User: The target is a CRM domain-containing protein from Lachnospiraceae.

Target sequence: MKSYIADSKMRARIRSAAQSIDPVLSIGKNALTPEFTHSVEEYMEKHEIMKINVLKNCDEDLRELGNTIAERSNTELVQIIGRKIVLYKPAKEEKNRAF

Starting nanobody sequence: EVQLVESGGGLVQPGGSLRLSCAASGFTFENYLMSWVRQAPGKGLEWIGRINILDDTYYNPSLESLVTISRDNSKNTLYLQMNSLRAEDTATYYCARWKIGIKRASQLEGLDVWGQGTTVTVSS

This is the structural model for those sequences.
């Protein structure tokens, strides 16, 4: 899978911008379903970044969970911090990209 | 409080140049895509251009040869340089902030904070 993120400078700017947003979805135990993946895809149709909260009842390795979500939703895992997963998918038109 | 304040407007002769400033406060300026928009008297909003977080710029094709957008993150300030001004460039000029994370096709969608505007009059 090709990376959407060109270099470490770009990754750092995405991480910085992500500090200013709240989680929009939460995922708990056994909740990585086609419906959850669709919700991620639907949100990312209109947004370049999103934050997902991982509930305490979710026992999954957060790195594995984040990678799986990103792979299934055709997004890129930017950061795992605490129990938060940050995903990125660029706007189709380069002129509309914040990064 | 989140605020944008434009300055630098005024009267300028045809063919002249002018640089507008937009002072930002109350938010982490460097994390936002910023835009310039203008409104001529009795007309609708016209998008001038935008500058993203990596300092890449995109302009309205009809204005591209006349304008340059830049930013200074250390001063929380956005700039619009205008050259070869014409009477039709008379307008109120606004800076505006793009909402974080939005993917929008329209140049005017997703602008969540606007300044009060600064008026440029191009007249002999």
């Amino acid at each position: 899978m090709k990376s959407y993120i060109a270099d470490s400078k770009m990754r750092a700017r995405i991480r910085s911008a992500a500090q200013s947003i709240d989680p929009v979805l939460s995922i708990g135990k056994n909740a990585l379903t086609p419906e959850f993946t669709h919700s991620v895809e639907e949100y990312m149709e209109k947004h370049e970044i999103m934050k997902i909260n991982v509930l305490k009842n979710c026992d999954e390795d957060l790195r594995e969970l984040g990678n799986t979500i990103a792979e299934r939703s055709n997004t890129e895992l930017v950061q795992i911090i605490g129990r938060k997963i940050v995903l990125y998918k660029p706007a189709k038109e380069e002129k509309n990209r914040a990064f | 409080e989140v605020q944008l304040v434009e300055s630098g407007g005024g009267l300028v002769q045809p063919g002249g140049s002018l640089r507008l400033s937009c002072a930002a406060s109350g938010f982490t300026f460097e994390n936002y895509l910023m835009s310039w928009v203008r409104q001529a008297p009795g007309k609708g909003l016209e998008w001038i251009g935008r500058i993203n977080i990596l300092d890449d710029t995109y302009y309205n094709p009809s204005l591209e040869s006349l304008v340059t957008i830049s930013r200074d993150n250390s001063k929380n300030t956005l700039y619009l340089q205008m050259n070869s001004l014409r009477a039709e460039d008379t307008a109120t000029y606004y800076c505006a902030r793009w909402k974080i994370g939005i993917k929008r096709a329209s140049q005017l969608e997703g602008l969540d904070v606007w300044g009060q505007g600064t008026t440029v009059t191009v007249s002999s």

All structures and binding outcomes here are computed predictions, not measurements.

The first design is K103E, in the binder's CDR3 (numbering is sequential along each chain). The starting design has no reliable placement on the target, so K103 has no known partners. Should I prioritize it?

Expert: No, predicted binding falls. The variant cannot be placed either, so no contact explains the cost of reversing this charge. The starting design remains the incumbent.

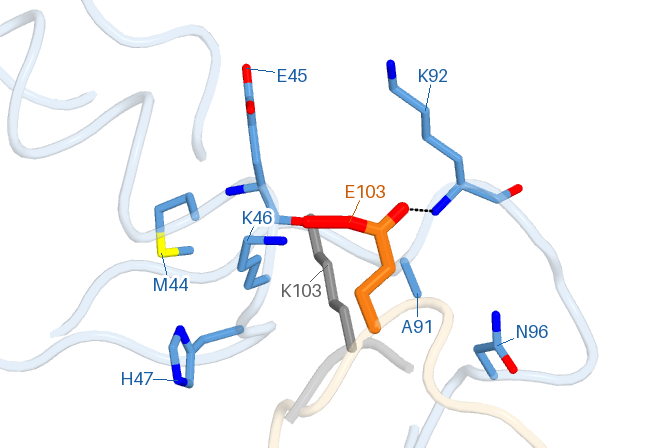
K103E, with the old side chain in gray, the new one in orange, and target residues including M44, K46 and H47 in blue. Here and below, any dashes link polar atoms that lie close in one sampled model; a bond that most other predictions lack is treated as absent in the text.

User: I100L and I102L change two CDR3 isoleucines, also without known contacts. How should this design rank against the incumbent?

Expert: Below it in predicted binding. Leucine keeps the size but moves the branch point. With the complex still uncertain, neither mutation can be singled out.

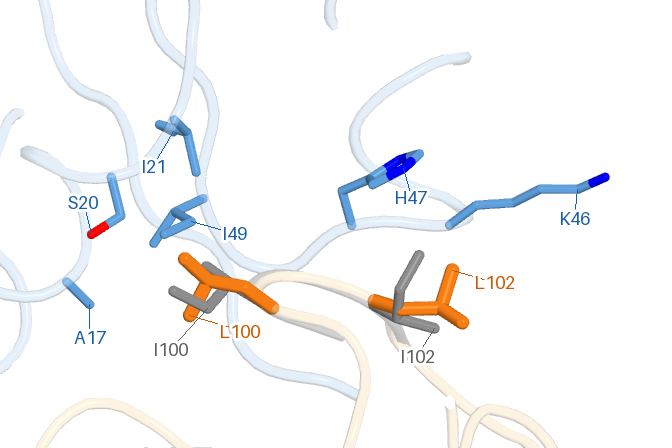
I100L and I102L, with target residues A17, I21, K46 and H47.

User: Would I100L alone bind less well than the incumbent?

Expert: Yes, it is predicted to bind less well. There are no dependable contacts to inspect, but losing with an isomer suggests that shape matters at position 100.

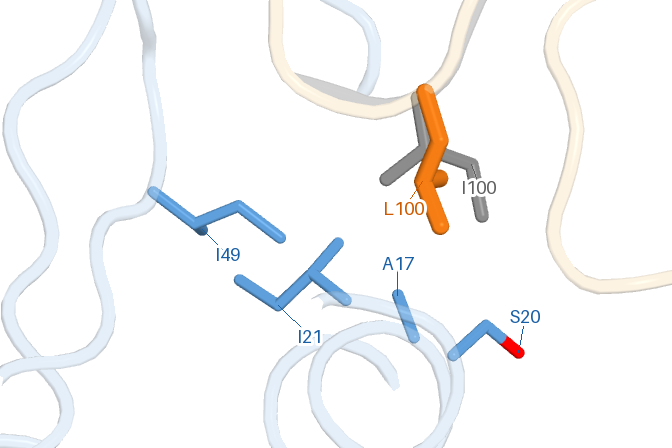
I100L, with target residues A17, S20, I21 and I49.

User: L54F changes a CDR2 leucine whose partners are undefined. Is it beneficial, detrimental or neutral?

Expert: Detrimental, by prediction. The aromatic ring may be too bulky, though the binder's position is too uncertain to tell.

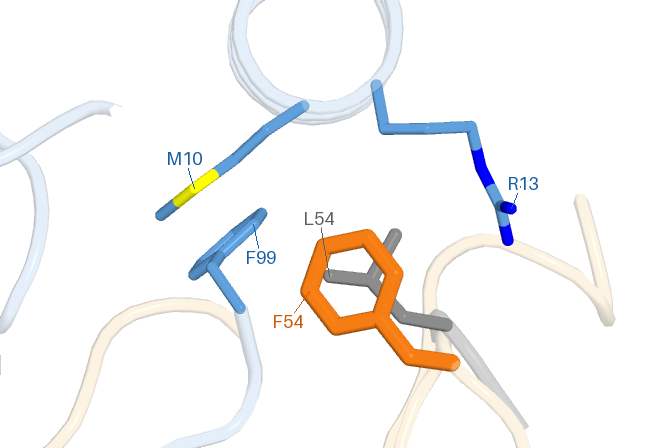
L54F, with target residues M10, R13 and F99.

User: R104E and A105D alter CDR3 residues with no assigned contacts. How would you classify their effect on affinity?

Expert: Detrimental, as computed. No clear binding mode emerges. As with K103E, making this loop more negative may be unfavorable.

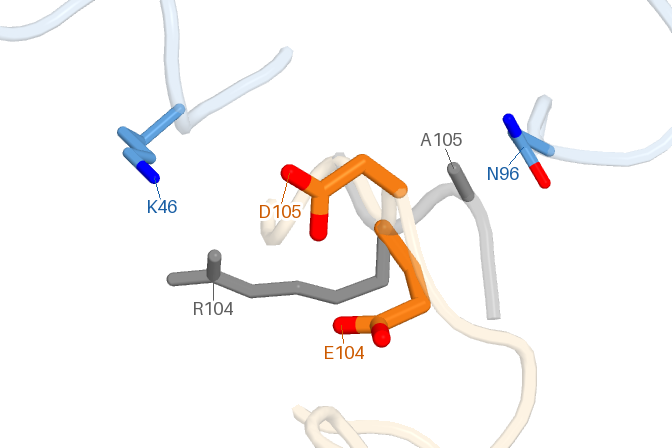
R104E and A105D, with target residues K46 and N96.

User: Y58R in CDR2 comes with I102L in CDR3, and neither old residue has established partners. Better, worse or tie?

Expert: Better in predicted binding, and this design becomes the incumbent. The binder now takes a definite position. R58 forms a salt bridge with target E94 and rests against K95, while binder L102 lies against target H47. Charge pairing or leucine's fit could be responsible.

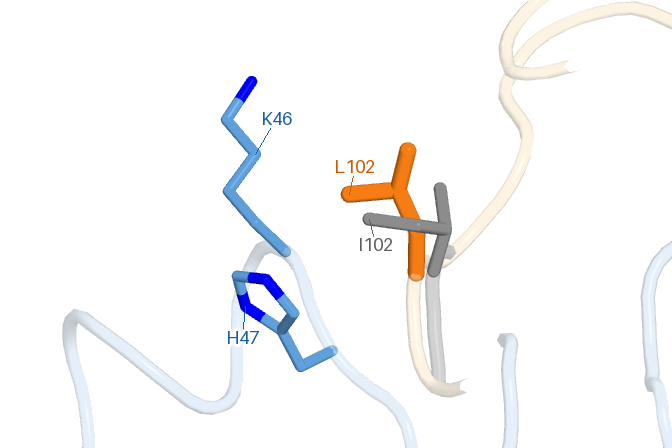
I102L, with target residues K46 and H47.

User: Next are E30K and R58Y. E30, in CDR1, hydrogen-bonds through its backbone to target R13, and binder R58 contacts target E94 and K95. Is this one to prioritize?

Expert: No, expected binding drops, and the binder loses its defined placement. Removing the salt bridge or putting a positive charge near target R13 could each contribute.

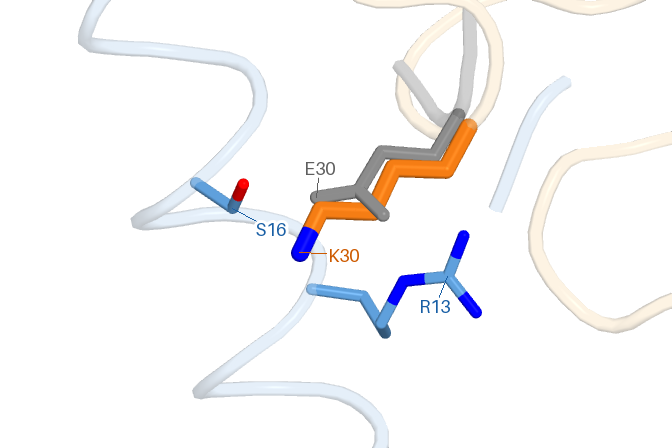
E30K, with target residues R13 and S16.

User: E30R with R58Y replaces the same two residues, with the same starting contacts. Where does it rank?

Expert: Below the incumbent in the predictions, again without a trustworthy complex. Repulsion from target R13 is plausible, but both designs share R58Y, so the cause stays open.

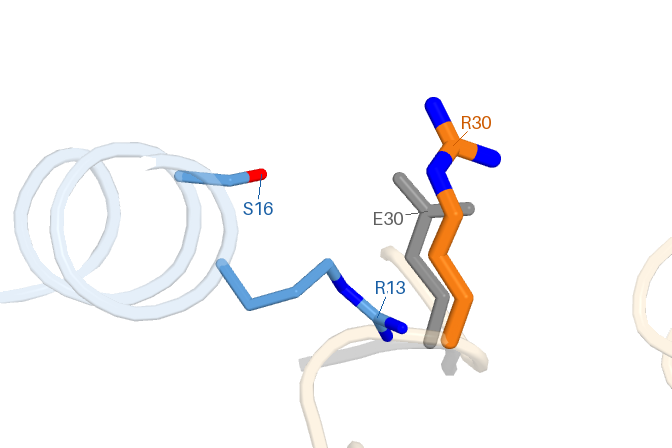
E30R, with target residues R13 and S16.

User: Now I53A accompanies R58Y. I53, in CDR2, touches target R13, A98 and F99 and shares a backbone hydrogen bond with A98. Binder R58 still pairs with target E94. Would this design bind less well?

Expert: No, it is predicted to bind far better and becomes the incumbent, carrying I53A and I102L. A53 keeps the A98 bond and the packing against R13 and F99, and adds a backbone hydrogen bond to R13. Binder Y58 touches target K95 without the salt bridge. Binder R50 gains packing against K95 and N52 bonds to the target's R97 backbone, while N31 loses its bond to the target's S16 backbone. A smaller residue may let CDR2 settle closer, although alanine's effect is not isolated.

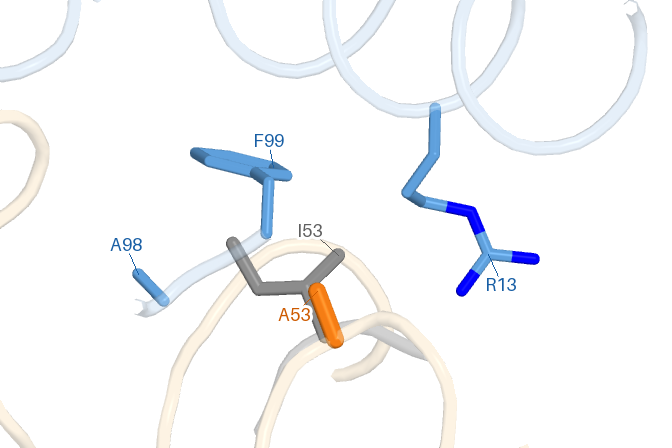
I53A, with target residues R13, A98 and F99.

User: A105S changes a CDR3 residue with no persistent target contact. Which label fits: beneficial, detrimental or neutral?

Expert: Neutral, with predicted binding about the same. Serine finds no lasting partner either, which probably explains it. The incumbent keeps A105.

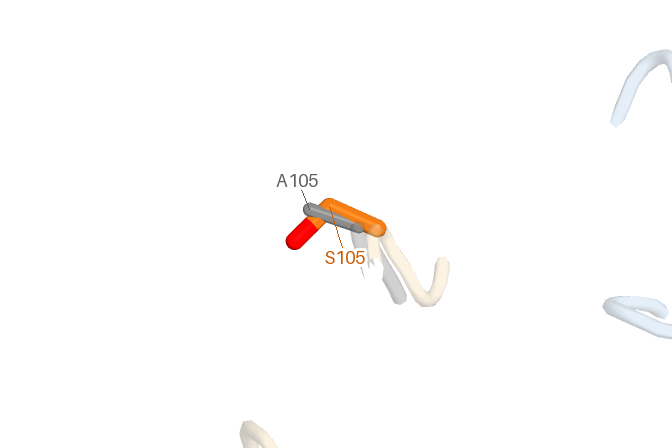
A105S, with no target residue near enough to be drawn.

User: Consider K103Y with R104L. Binder K103 hydrogen-bonds to the backbone of target M44, K46 and P90, and lies against K46, H47, E48 and A91. Binder R104 touches target N96. Is the pair enhancing, neutral or detrimental?

Expert: Strongly detrimental to modelled affinity. Y103 keeps those bonds and adds others to the backbone of target H47 and K89, and L104 still touches N96. However, binder R50 loses its bond to target E94 and its packing against K95, and binder Q107 loses a bond to target N96. Accommodating the ring may disturb the neighboring interface, but either mutation could be responsible.

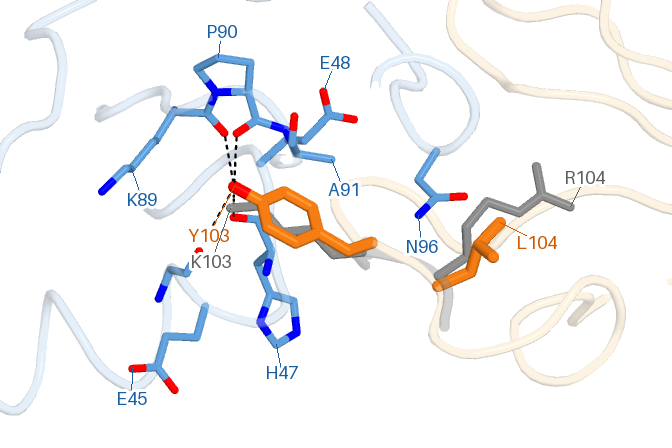
K103Y and R104L, with target residues including M44, H47, P90 and N96.

User: R50K and Y58W are both in CDR2. R50 bonds to the backbone of target E94 and K95, and both old residues lean on K95. Which tag applies: better, worse or tie?

Expert: Worse, by a large predicted margin. K50 keeps only the K95 bond, and W58 still touches K95. Binder E30 and L33 lose packing against target R13 and A98, respectively, and binder N52 loses its bond to target R97. Lysine's more limited hydrogen bonding or tryptophan's bulk may shift the loops.

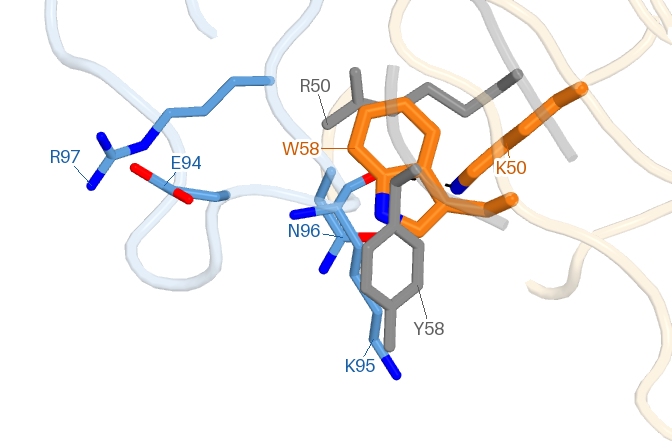
R50K and Y58W, with target residues E94, K95, N96 and R97.

User: Take E30K with A53V. Both old residues touch target R13 and bond to it through their backbones, and A53 also meets target A98 and F99. Should this design be a priority?

Expert: No, predicted binding falls sharply. Their backbone bonds and the F99 contact survive, but neither new residue packs against R13, and binder R50 loses its bond to target E94. Charge repulsion at position 30 and crowding at 53 are both plausible.

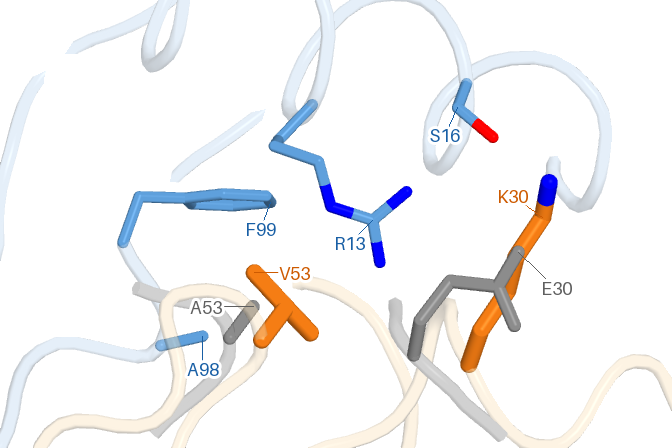
A53V and E30K, with target residues R13, S16, A98 and F99.

User: R104V replaces the CDR3 arginine that rests against target N96. How does it rank against the incumbent?

Expert: Far above it in predicted binding, so R104V is carried forward. V104 still touches N96 and now shares a backbone hydrogen bond with it. Valine's short, beta-branched side chain may favor a backbone shape suited to that pairing. The gain comes even though binder R50 loses its bond to target E94 and its packing against K95, and binder A53 stops packing against target R13.

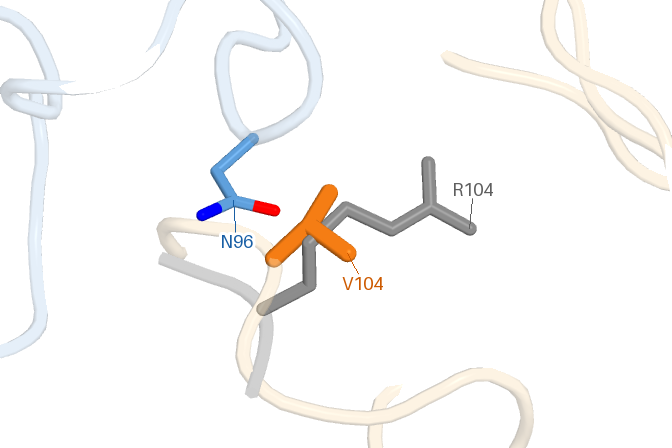
R104V, with target residue N96.

User: Binder R50 now just bonds to the backbone of target K95. Would R50Q bind less well?

Expert: Yes, weaker binding is predicted. Q50 makes the same bond, so the contacts do not explain the loss.

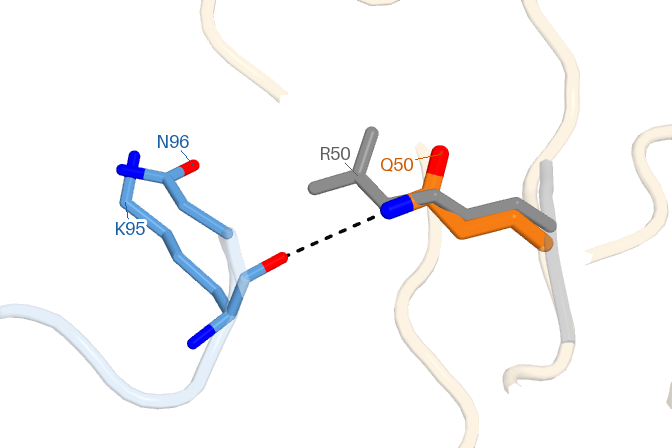
R50Q, with target residues K95 and N96.

User: R50G changes that same arginine, together with K103Q. Binder K103 bonds to the backbone of target M44 and K46 and touches K46, H47, E48 and A91. Beneficial, detrimental or neutral?

Expert: Predicted to be highly detrimental. G50 has no stable contact, while Q103 keeps lysine's bonds and adds others to target H47, K92 and N96. Binder L33, W47 and Y58 gain contacts, but in CDR3, I100 leaves target I21, L102 leaves target H47, and V104 loses its backbone bond to target N96. The interface seems to rearrange at CDR3's expense, through either mutation or both.

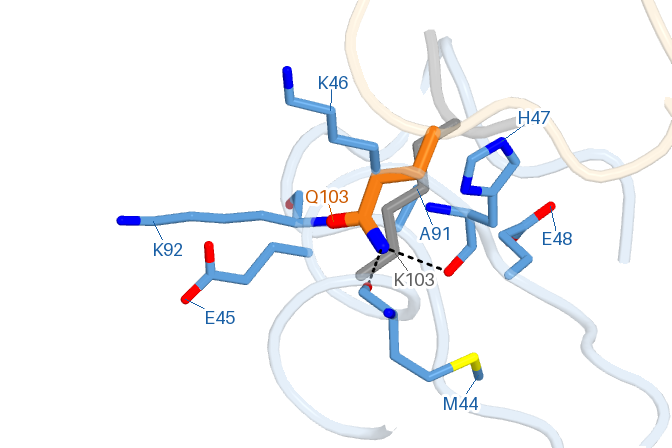
K103Q, with target residues including M44, K46, H47 and K92.

User: Next are N52R and G101E. Binder N52 bonds to the backbone of target R97 and touches A98, and binder G101 pairs backbones with target E48. How do you classify the effect on affinity?

Expert: Detrimental in the predictions. The old contacts persist, R52 adds a bond to the backbone of target F99, and E101 touches target I21, H47 and I49. Binder K103 also gains a bond to target K89. However, binder D56 now sits near the like-charged target E94. That repulsion, or placing glutamate beside two isoleucines, may outweigh the additions.

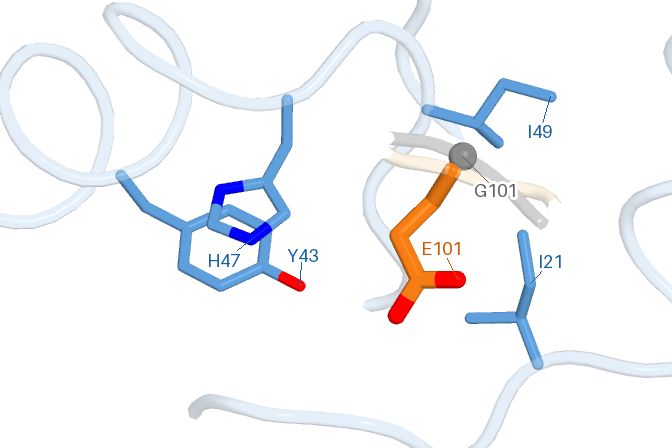
G101E, with target residues I21, Y43, H47 and I49.

User: E30W comes with L102Y. Binder E30 touches and bonds to target R13, and binder L102 rests on target H47. Better, worse or tie?

Expert: A tie in predicted binding, so the incumbent stays. W30 preserves both R13 interactions. Y102 keeps the H47 packing and adds a hydrogen bond to it, and binder G101 gains a backbone bond with target I49. Both positions appear to tolerate a ring, unless opposing effects cancel.

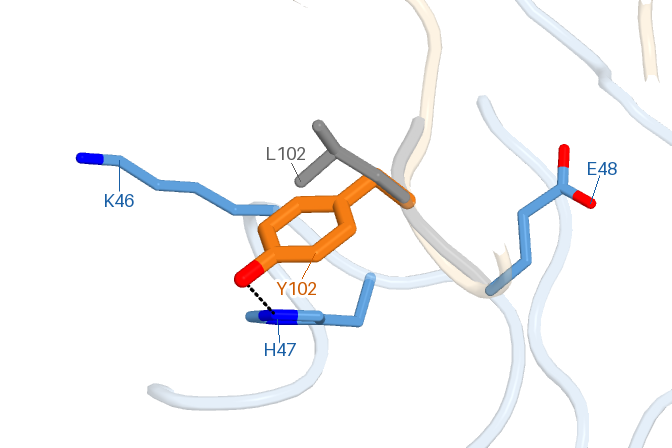
L102Y, with target residues K46, H47 and E48.

User: Which design is best overall, and what does this target want from a binder?

Expert: The best carries I53A, I102L and R104V, and is predicted to bind far better than the start, with a confidently modelled interface.

Its sequence: EVQLVESGGGLVQPGGSLRLSCAASGFTFENYLMSWVRQAPGKGLEWIGRINALDDTYYNPSLESLVTISRDNSKNTLYLQMNSLRAEDTATYYCARWKIGLKVASQLEGLDVWGQGTTVTVSS

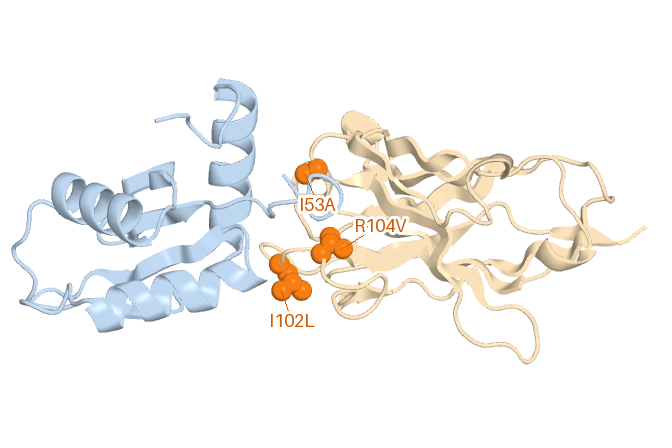
The whole final complex, with the target in pale blue, the binder in pale orange, and side chains that differ from the start as orange spheres.

The predictions favor a CDR3 that pairs its backbone with the target's, joining binder G101, K103 and V104 to target E48, K46 and N96. Valine at 104 is the clearest single gain. Isoleucine at 100, against target A17 and I21, is preferred to leucine. Lysine at 103 belongs to all the leading designs, and position 102 accepts leucine or tyrosine against target H47.

In CDR2, they favor arginine at 50 by target K95, and leucine over phenylalanine at 54, against target M10 and F99. Combined mutations give more tentative support to a small alanine at 53, asparagine at 52 and tyrosine at 58, all along the target's C-terminal loop. In CDR1, E30 and N31 cover the target helix at R13, S16 and A17.

The predictions disfavor acidic substitutions in CDR3, positive charge at binder position 30 and larger side chains at 53, although most of that evidence comes from paired mutations. Extra contacts alone do not ensure better predicted binding, and the favored designs keep CDR2 and CDR3 seated together.